User: The target is the bacterial flagellar protein FliJ.

Target sequence: MTNWNVLVQREQIARDREGKKLGELMNRRSEYSELRIKTRAILTQYEEQLKEAHSQPRLIADTHLYRVSIGQMRNALEQLDGQIYRLNDQINRTRSVLGQIECERQKYQLLVEQEEAARRIEAARDDARILDDFSTQRFNQHH

Starting minibinder: MFLKKLKKMAKELFDLLEKIIKREDDDDDDDEEDKDDLKDIMKVLKKFGKEVKRRIKKEEKEEKK

Predicted starting complex, target first:
């Protein structure tokens, strides 16, 4: 004996859980992408200042500091790109799991609908048999 | 001026970093290794922002002389 409605409900709970996880991952990706954009903008400004420092004697003493800062920011950007790549991978896997859950939910829902249709057909057959019994009984009473 | 523009950009970076760190501290189901990698990135960026602030204050003092 299988209660398909219980399986539908179980898949609905799993879908809600994974959907919440997907939303959290997408928010995190958005924040890391924003962080990357802001870090890139600062890096670009420092790269321009390094070029200007090479051409002006008053700024030459600062070139080492610019190079160290540029190196730190490039390293941070490389690590951020790695994190965003991992997040994209997690998001893709979560979407695939959600697709599998929805597929199972639809399968169980169809089985629920087939059981309901079968019950309606059987009820209609029982009603027809009762009506035939009444008709036969009246016919025999006149005959 | 470059330094004033850089100060504004660094402040925006710090505000975003602080928001992200606060959310990661509140999250129950994170991988601990991924948290540590993220904190290392933020330490590097936070150290950089502090250096920008220090340099801006140094130049402001020299300009007043």
């Amino acid at each position: 004996m299988t209660n398909w409605n219980v399986l539908v409900q179980r898949e609905q709970i799993a879908r809600d859980r994974e959907g919440k996880k997907l939303g959290e991952l997408m928010n995190r990706r958005s924040e890391y992408s924003e962080l990357r954009i802001k870090t890139r903008a600062i890096l670009t400004q420092y790269e321009e200042q390094l070029k200007e420092a090479h051409s002006q004697p008053r700024l030459i003493a600062d070139t080492h500091l610019y190079r160290v800062s540029i190196g730190q920011m490039r390293n941070a950007l490389e690590q951020l790109d790695g994190q965003i790549y991992r997040l994209n991978d997690q998001i893709n896997r979560t979407r695939s799991v959600l697709g599998q859950i929805e597929c199972e939910r639809q399968k169980y829902q169809l089985l629920v609908e087939q059981e309901e249709a079968a019950r309606r057909i059987e009820a209609a057959r029982d009603d027809a048999r009762i009506l035939d019994d009444f008709s036969t009984q009246r016919f025999n009473q006149h005959h | 001026m470059f330094l004033k523009k850089l100060k504004k950009m660094a402040k925006e970076l710090f505000d975003l970093l602080e928001k992200i760190i606060k959310r990661e501290d509140d999250d129950d189901d994170d991988d601990e290794e991924d948290k540590d990698d993220l904190k290392d990135i933020m330490k590097v960026l936070k150290k950089f922002g502090k250096e920008v602030k220090r340099r801006i204050k140094k130049e402001e003092k020299e300009e007043k002389k």

All structures and binding effects here are computed and would need confirming by experiment.

Is binding impaired by L16F/R55L in the binder?

Model: Yes, it is predicted to be impaired, so the starting design remains the parent. Binder L16 rests against target E34, L35 and K38, while binder R55 forms a salt bridge with target D62 and a hydrogen bond with Y66. Leucine can make neither bond, and phenylalanine adds bulk. The mutant has no reliable modelled placement, so either could be responsible.

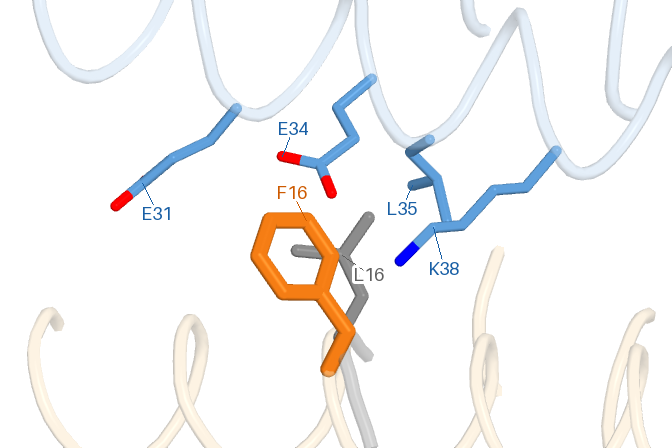
Binder L16F beside target E31, E34, L35 and K38, with the old side chain gray, the new one orange and target residues blue. Dashes in these pictures mark polar contacts in a single prediction; the text follows the consensus of the predictions, so the two can differ.

User: I'm tempted to drop L16K/F48R from the panel. Would that mean missing a better binder?

Model: No, drop it; predicted binding declines. Binder F48 lies against target I42, Y46, S69 and M73, a largely nonpolar patch where a charge may be costly to bury. Binder K16 might also repel target K38. Both ideas are inferences, since the mutant's position is uncertain.

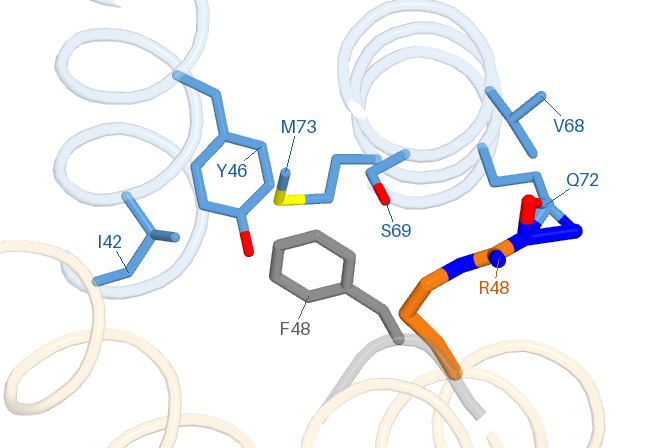
Binder F48R among target I42, Y46, S69 and M73.

User: True or false: R23K/F48Q would boost the binder's affinity for the target.

Model: False; computed affinity goes down. The mutations alter binder R23, which pairs with target E31, and remove the binder's aromatic ring beside target I42 and Y46. No dependable binding arrangement emerges to show which matters more.

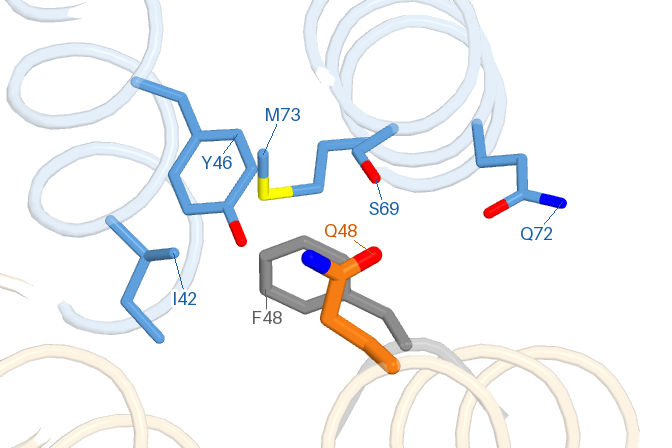
Binder F48Q, laid onto the parent's pose, near target I42, Y46, S69, Q72 and M73.

User: Does the F2K/L16S design show enhanced affinity over the parent?

Model: No, predicted affinity is comparable, and the parent stays. Binder F2 leans on target Q45 and Q49, which lysine only grazes. Binder S16 trades leucine's packing for a hydrogen bond to target K38, while binder E12 loses its salt bridge to that lysine. With small gains elsewhere, the changes may cancel.

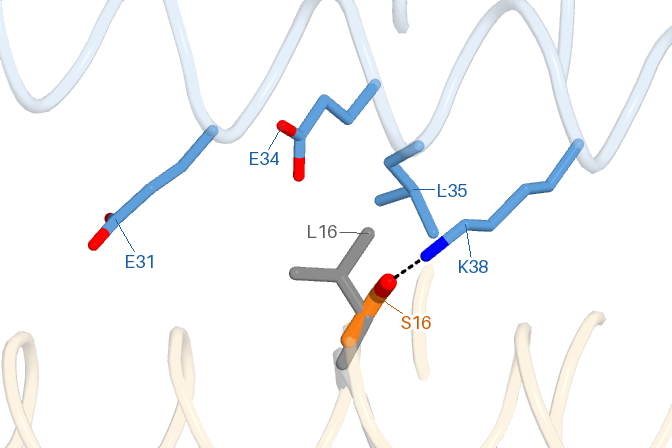
Binder L16S beside target E31, E34, L35 and K38.

User: True or false: the R23K/E51A design would outperform the parent in binding the target.

Model: False, it is expected to underperform. Binder E51 has no consistent target partner, so suspicion falls on binder R23 and its salt bridge with target E31. Lysine keeps the charge but lacks arginine's reach and forked hydrogen-bonding tip. Still, the new contacts are unresolved, and E51A could contribute.

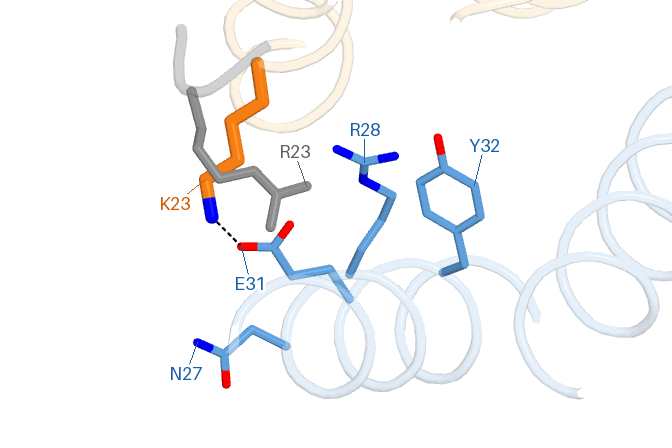
Binder R23K near target N27, R28, E31 and Y32.

User: Is binding impaired by R23M/K47A?

Model: Yes, modelled binding is impaired. Binder K47 only skims target Q72, whereas methionine at binder position 23 removes the charge that pairs with target E31. That seems the likelier cost, although the mutant cannot be placed with confidence.

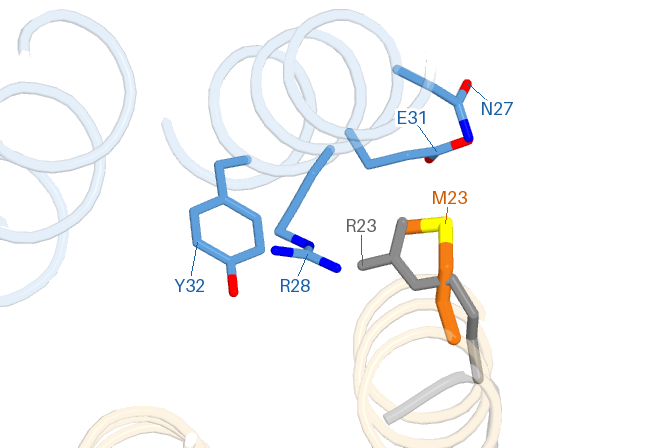
Binder R23M near target N27, R28, E31 and Y32.

User: I'm tempted to drop L6F/I41L. Would I miss a better binder?

Model: No, it is predicted to bind about the same, so the parent stays. Binder position 6 shifts from target I42 and Y46 to Q45 and Y46. Binder position 41 keeps target L80 and exchanges Q79 and Q83 for A76. Both stay hydrophobic, apparently rearranging the packing without improving it.

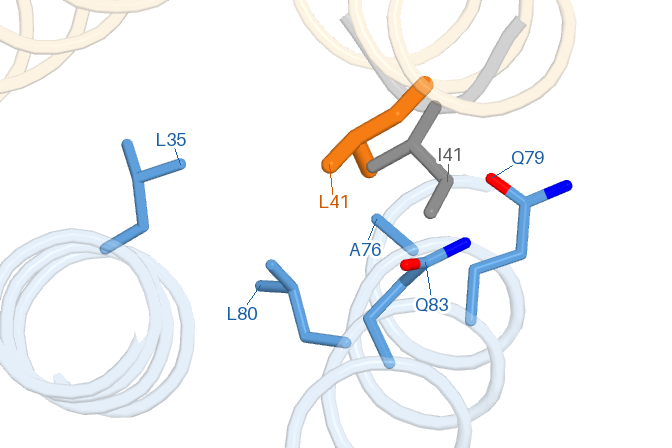
Binder I41L among target L35, A76, Q79, L80 and Q83.

User: True or false: K5N/R23K would boost affinity.

Model: False; predicted affinity goes down. Binder K5 has only glancing contact with target Q45, and the mutant has no well-defined placement. Every design replacing binder R23 has fared worse, which suggests that target E31 prefers arginine, though none changes that position alone.

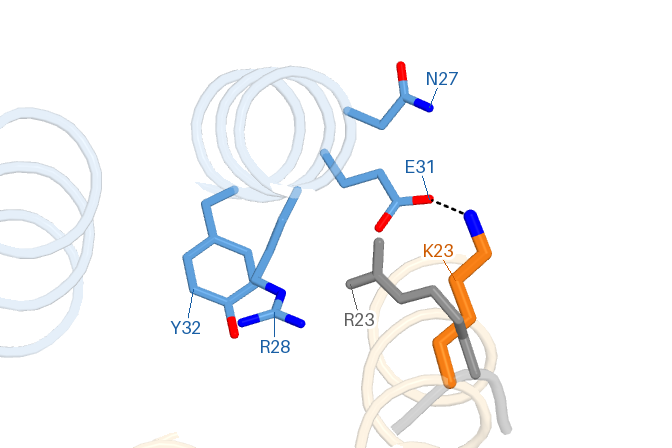
Binder R23K with target N27, R28, E31 and Y32.

User: Does F2K/E12D show enhanced affinity over the parent?

Model: Yes, computed affinity is enhanced, and this becomes the parent. The contacts don't explain why. Binder K2 gives up phenylalanine's packing against target Q45 and Q49, and the shorter binder D12 hardly reaches target K38, where glutamate makes a salt bridge.

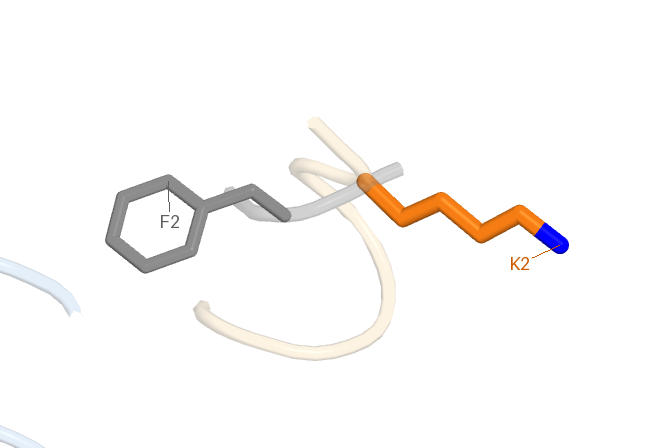
Binder F2K, with the old binder laid onto the new pose and no target residue close enough to draw.

User: True or false: L6D/I20V would outperform this parent.

Model: False, it is predicted to underperform. Binder L6 lightly touches target I42, Q45 and Q49, and binder I20 sits against target E31, Y32 and L35. Aspartate brings charge near a nonpolar side chain and is poor at supporting helices, while valine has less reach than isoleucine. Either could hurt, but the new contacts are uncertain.

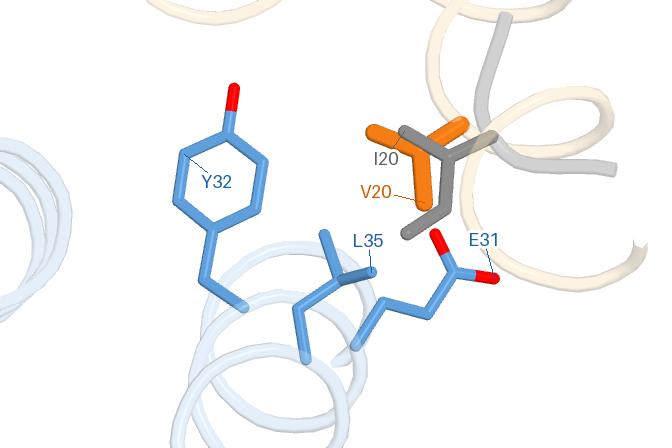
Binder I20V beside target E31, Y32 and L35.

User: Is binding impaired by L17A/M42Q?

Model: Yes, predicted binding is severely impaired. Binder L17 and M42 converge on target L35, one from each helix. Shrinking one and making the other polar probably strips hydrophobic cover from that leucine, although there is no trustworthy model of the mutant complex to confirm it.

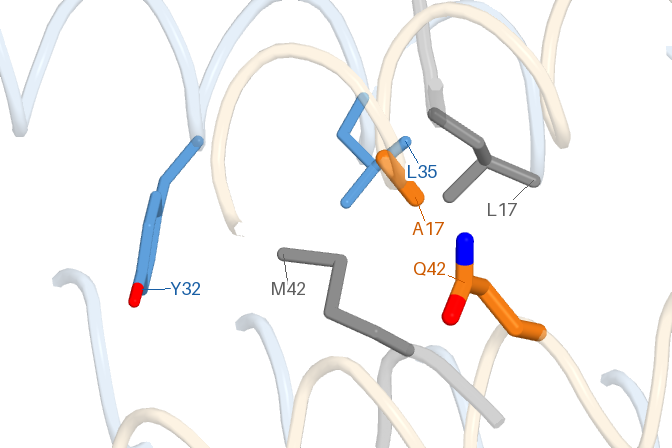
Binder L17A/M42Q near target Y32 and L35.

User: I'm tempted to drop M9V/E51L. Would that mean missing a better binder?

Model: No, drop it; computed binding declines sharply. Binder M9 spreads across target A41, I42 and Q45, while binder E51 now just brushes target Y46 and S69. Short, branched valine may fail to fill methionine's space and suits a helix less well. The mutant's placement is unclear, and E51L may share the blame.

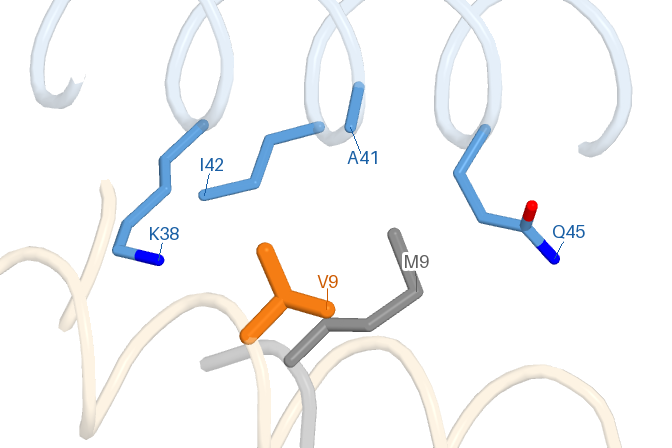
Binder M9V beside target K38, A41, I42 and Q45.

User: True or false: D37M/F48N would boost affinity.

Model: True, predicted affinity goes up greatly, and both mutations join the parent. Binder M37 replaces a salt bridge to target R86 with packing against Q79 and L80. Binder N48 leaves target I42 and M73, keeps Y46, meets L65 and hydrogen-bonds to S69.

An aromatic ring is therefore not essential here. Compact asparagine may suit the nearby target hydroxyls better than the longer glutamine or arginine, but each comes with a different second mutation, so the credit cannot be divided.

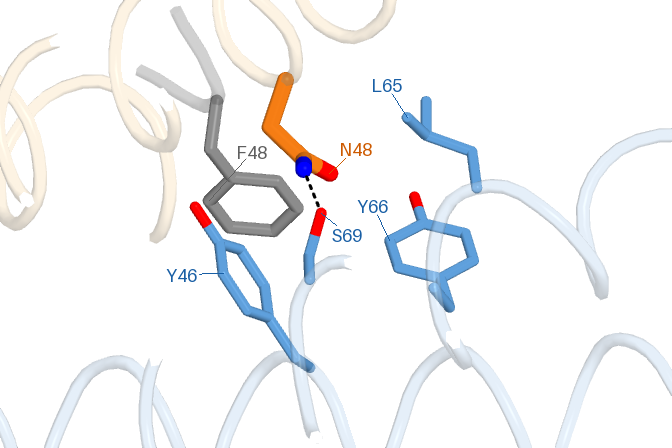
Binder F48N near target Y46, L65, Y66 and S69, with the old binder laid onto the new pose.

User: Does L3K/I41L show enhanced affinity over the parent?

Model: No, modelled affinity is greatly diminished. Binder K3 loses leucine's faint contact with target Q49. Binder L41 keeps target A76 but loses M73, and binder L45 loses target I42 and M73. Leucine's different branching may loosen this packing. However, I41L also appears in an earlier tie, so the changed surroundings or L3K may matter.

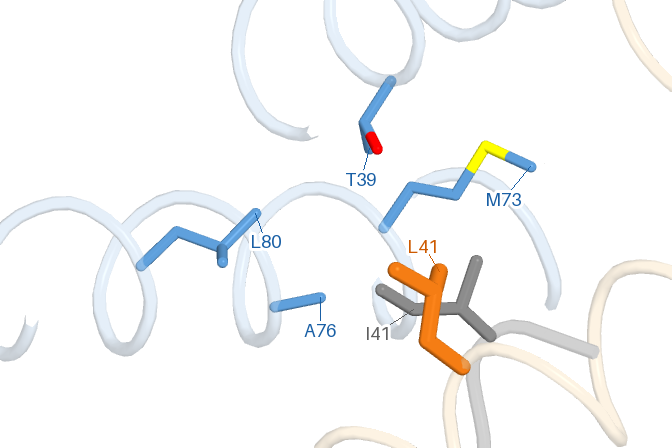
Binder I41L among target T39, M73, A76 and L80.

User: True or false: A10L/L16S would outperform the parent.

Model: True, it is predicted to outperform it and becomes the parent. Binder L10 settles against target I42, which alanine scarcely reaches. Binder S16 exchanges packing for a hydrogen bond to target K38, and binder D12 gains a salt bridge to that lysine. Since L16S earlier only ties when paired with F2K, the added packing is a plausible contributor, though neither mutation is isolated.

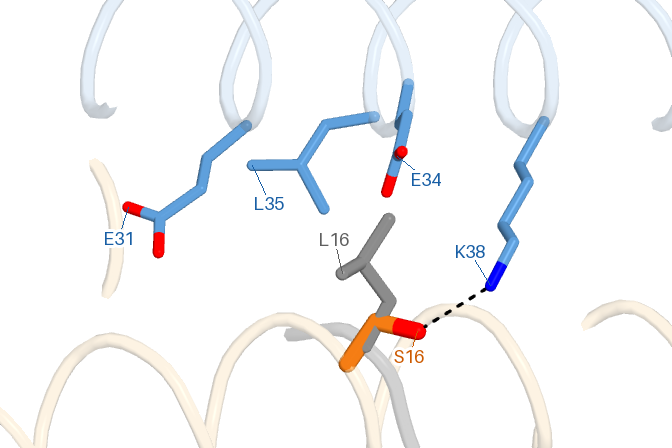
Binder L16S with target E31, E34, L35 and K38.

User: Is binding impaired by L10F/I20Y?

Model: Yes, it is predicted to be impaired, so the parent stays. Binder F10 keeps target I42 and adds Y46 and M73. Binder Y20 keeps target E31 and L35 and adds a hydrogen bond to E34. These extra contacts don't explain the decline, though the bulky rings may strain the fit.

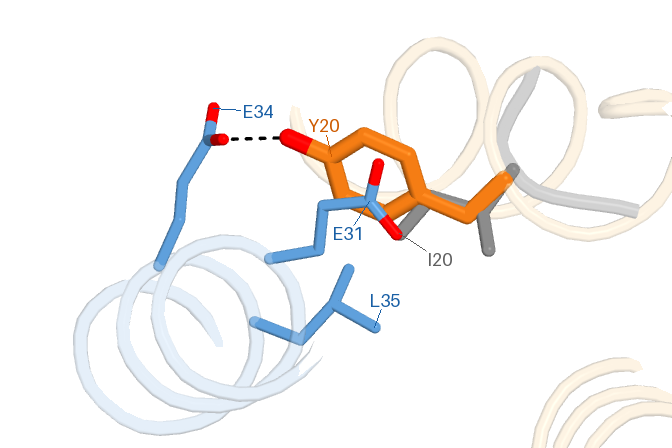
Binder I20Y beside target E31, E34 and L35.

User: Which design comes out best overall?

Model: The one carrying F2K/A10L/E12D/L16S/D37M/F48N. It is predicted to bind far better than the start, and its interface is modelled with confidence.

Final sequence: MKLKKLKKMLKDLFDSLEKIIKREDDDDDDDEEDKDMLKDIMKVLKKNGKEVKRRIKKEEKEEKK

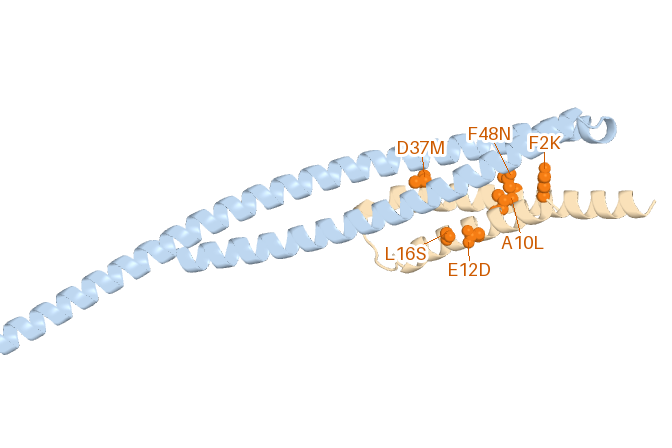
The whole final complex, with the target pale blue, the binder pale orange and side chains that differ from the start as orange spheres.

User: What does this target want from a binder?

Model: The predictions favor two helices with well-fitted aliphatic side chains. On the first, binder M9, L10 and L13 cover target I42, while binder L13, L17 and I20 surround target L35. On the second, binder M37 meets target Q79 and Q83, binder I41 meets target A76 and L80, and binder L45 meets target M73.

Around that core, they favor matched polar groups. Binder R23 pairs with target E31, binder R55 with target D62, and binder K2 with target E52. The short binder side chains D12 and S16 engage target K38, and binder N48 hydrogen-bonds to target Y46, S69 and Q72.

Because the mutations come in pairs, single-position rules remain inferences. In the binder, the predictions argue against replacing R23, shrinking M9 or L17, making M42 polar, putting aspartate at position 6 or a long polar side chain at 48, and placing aromatic rings at both 10 and 20.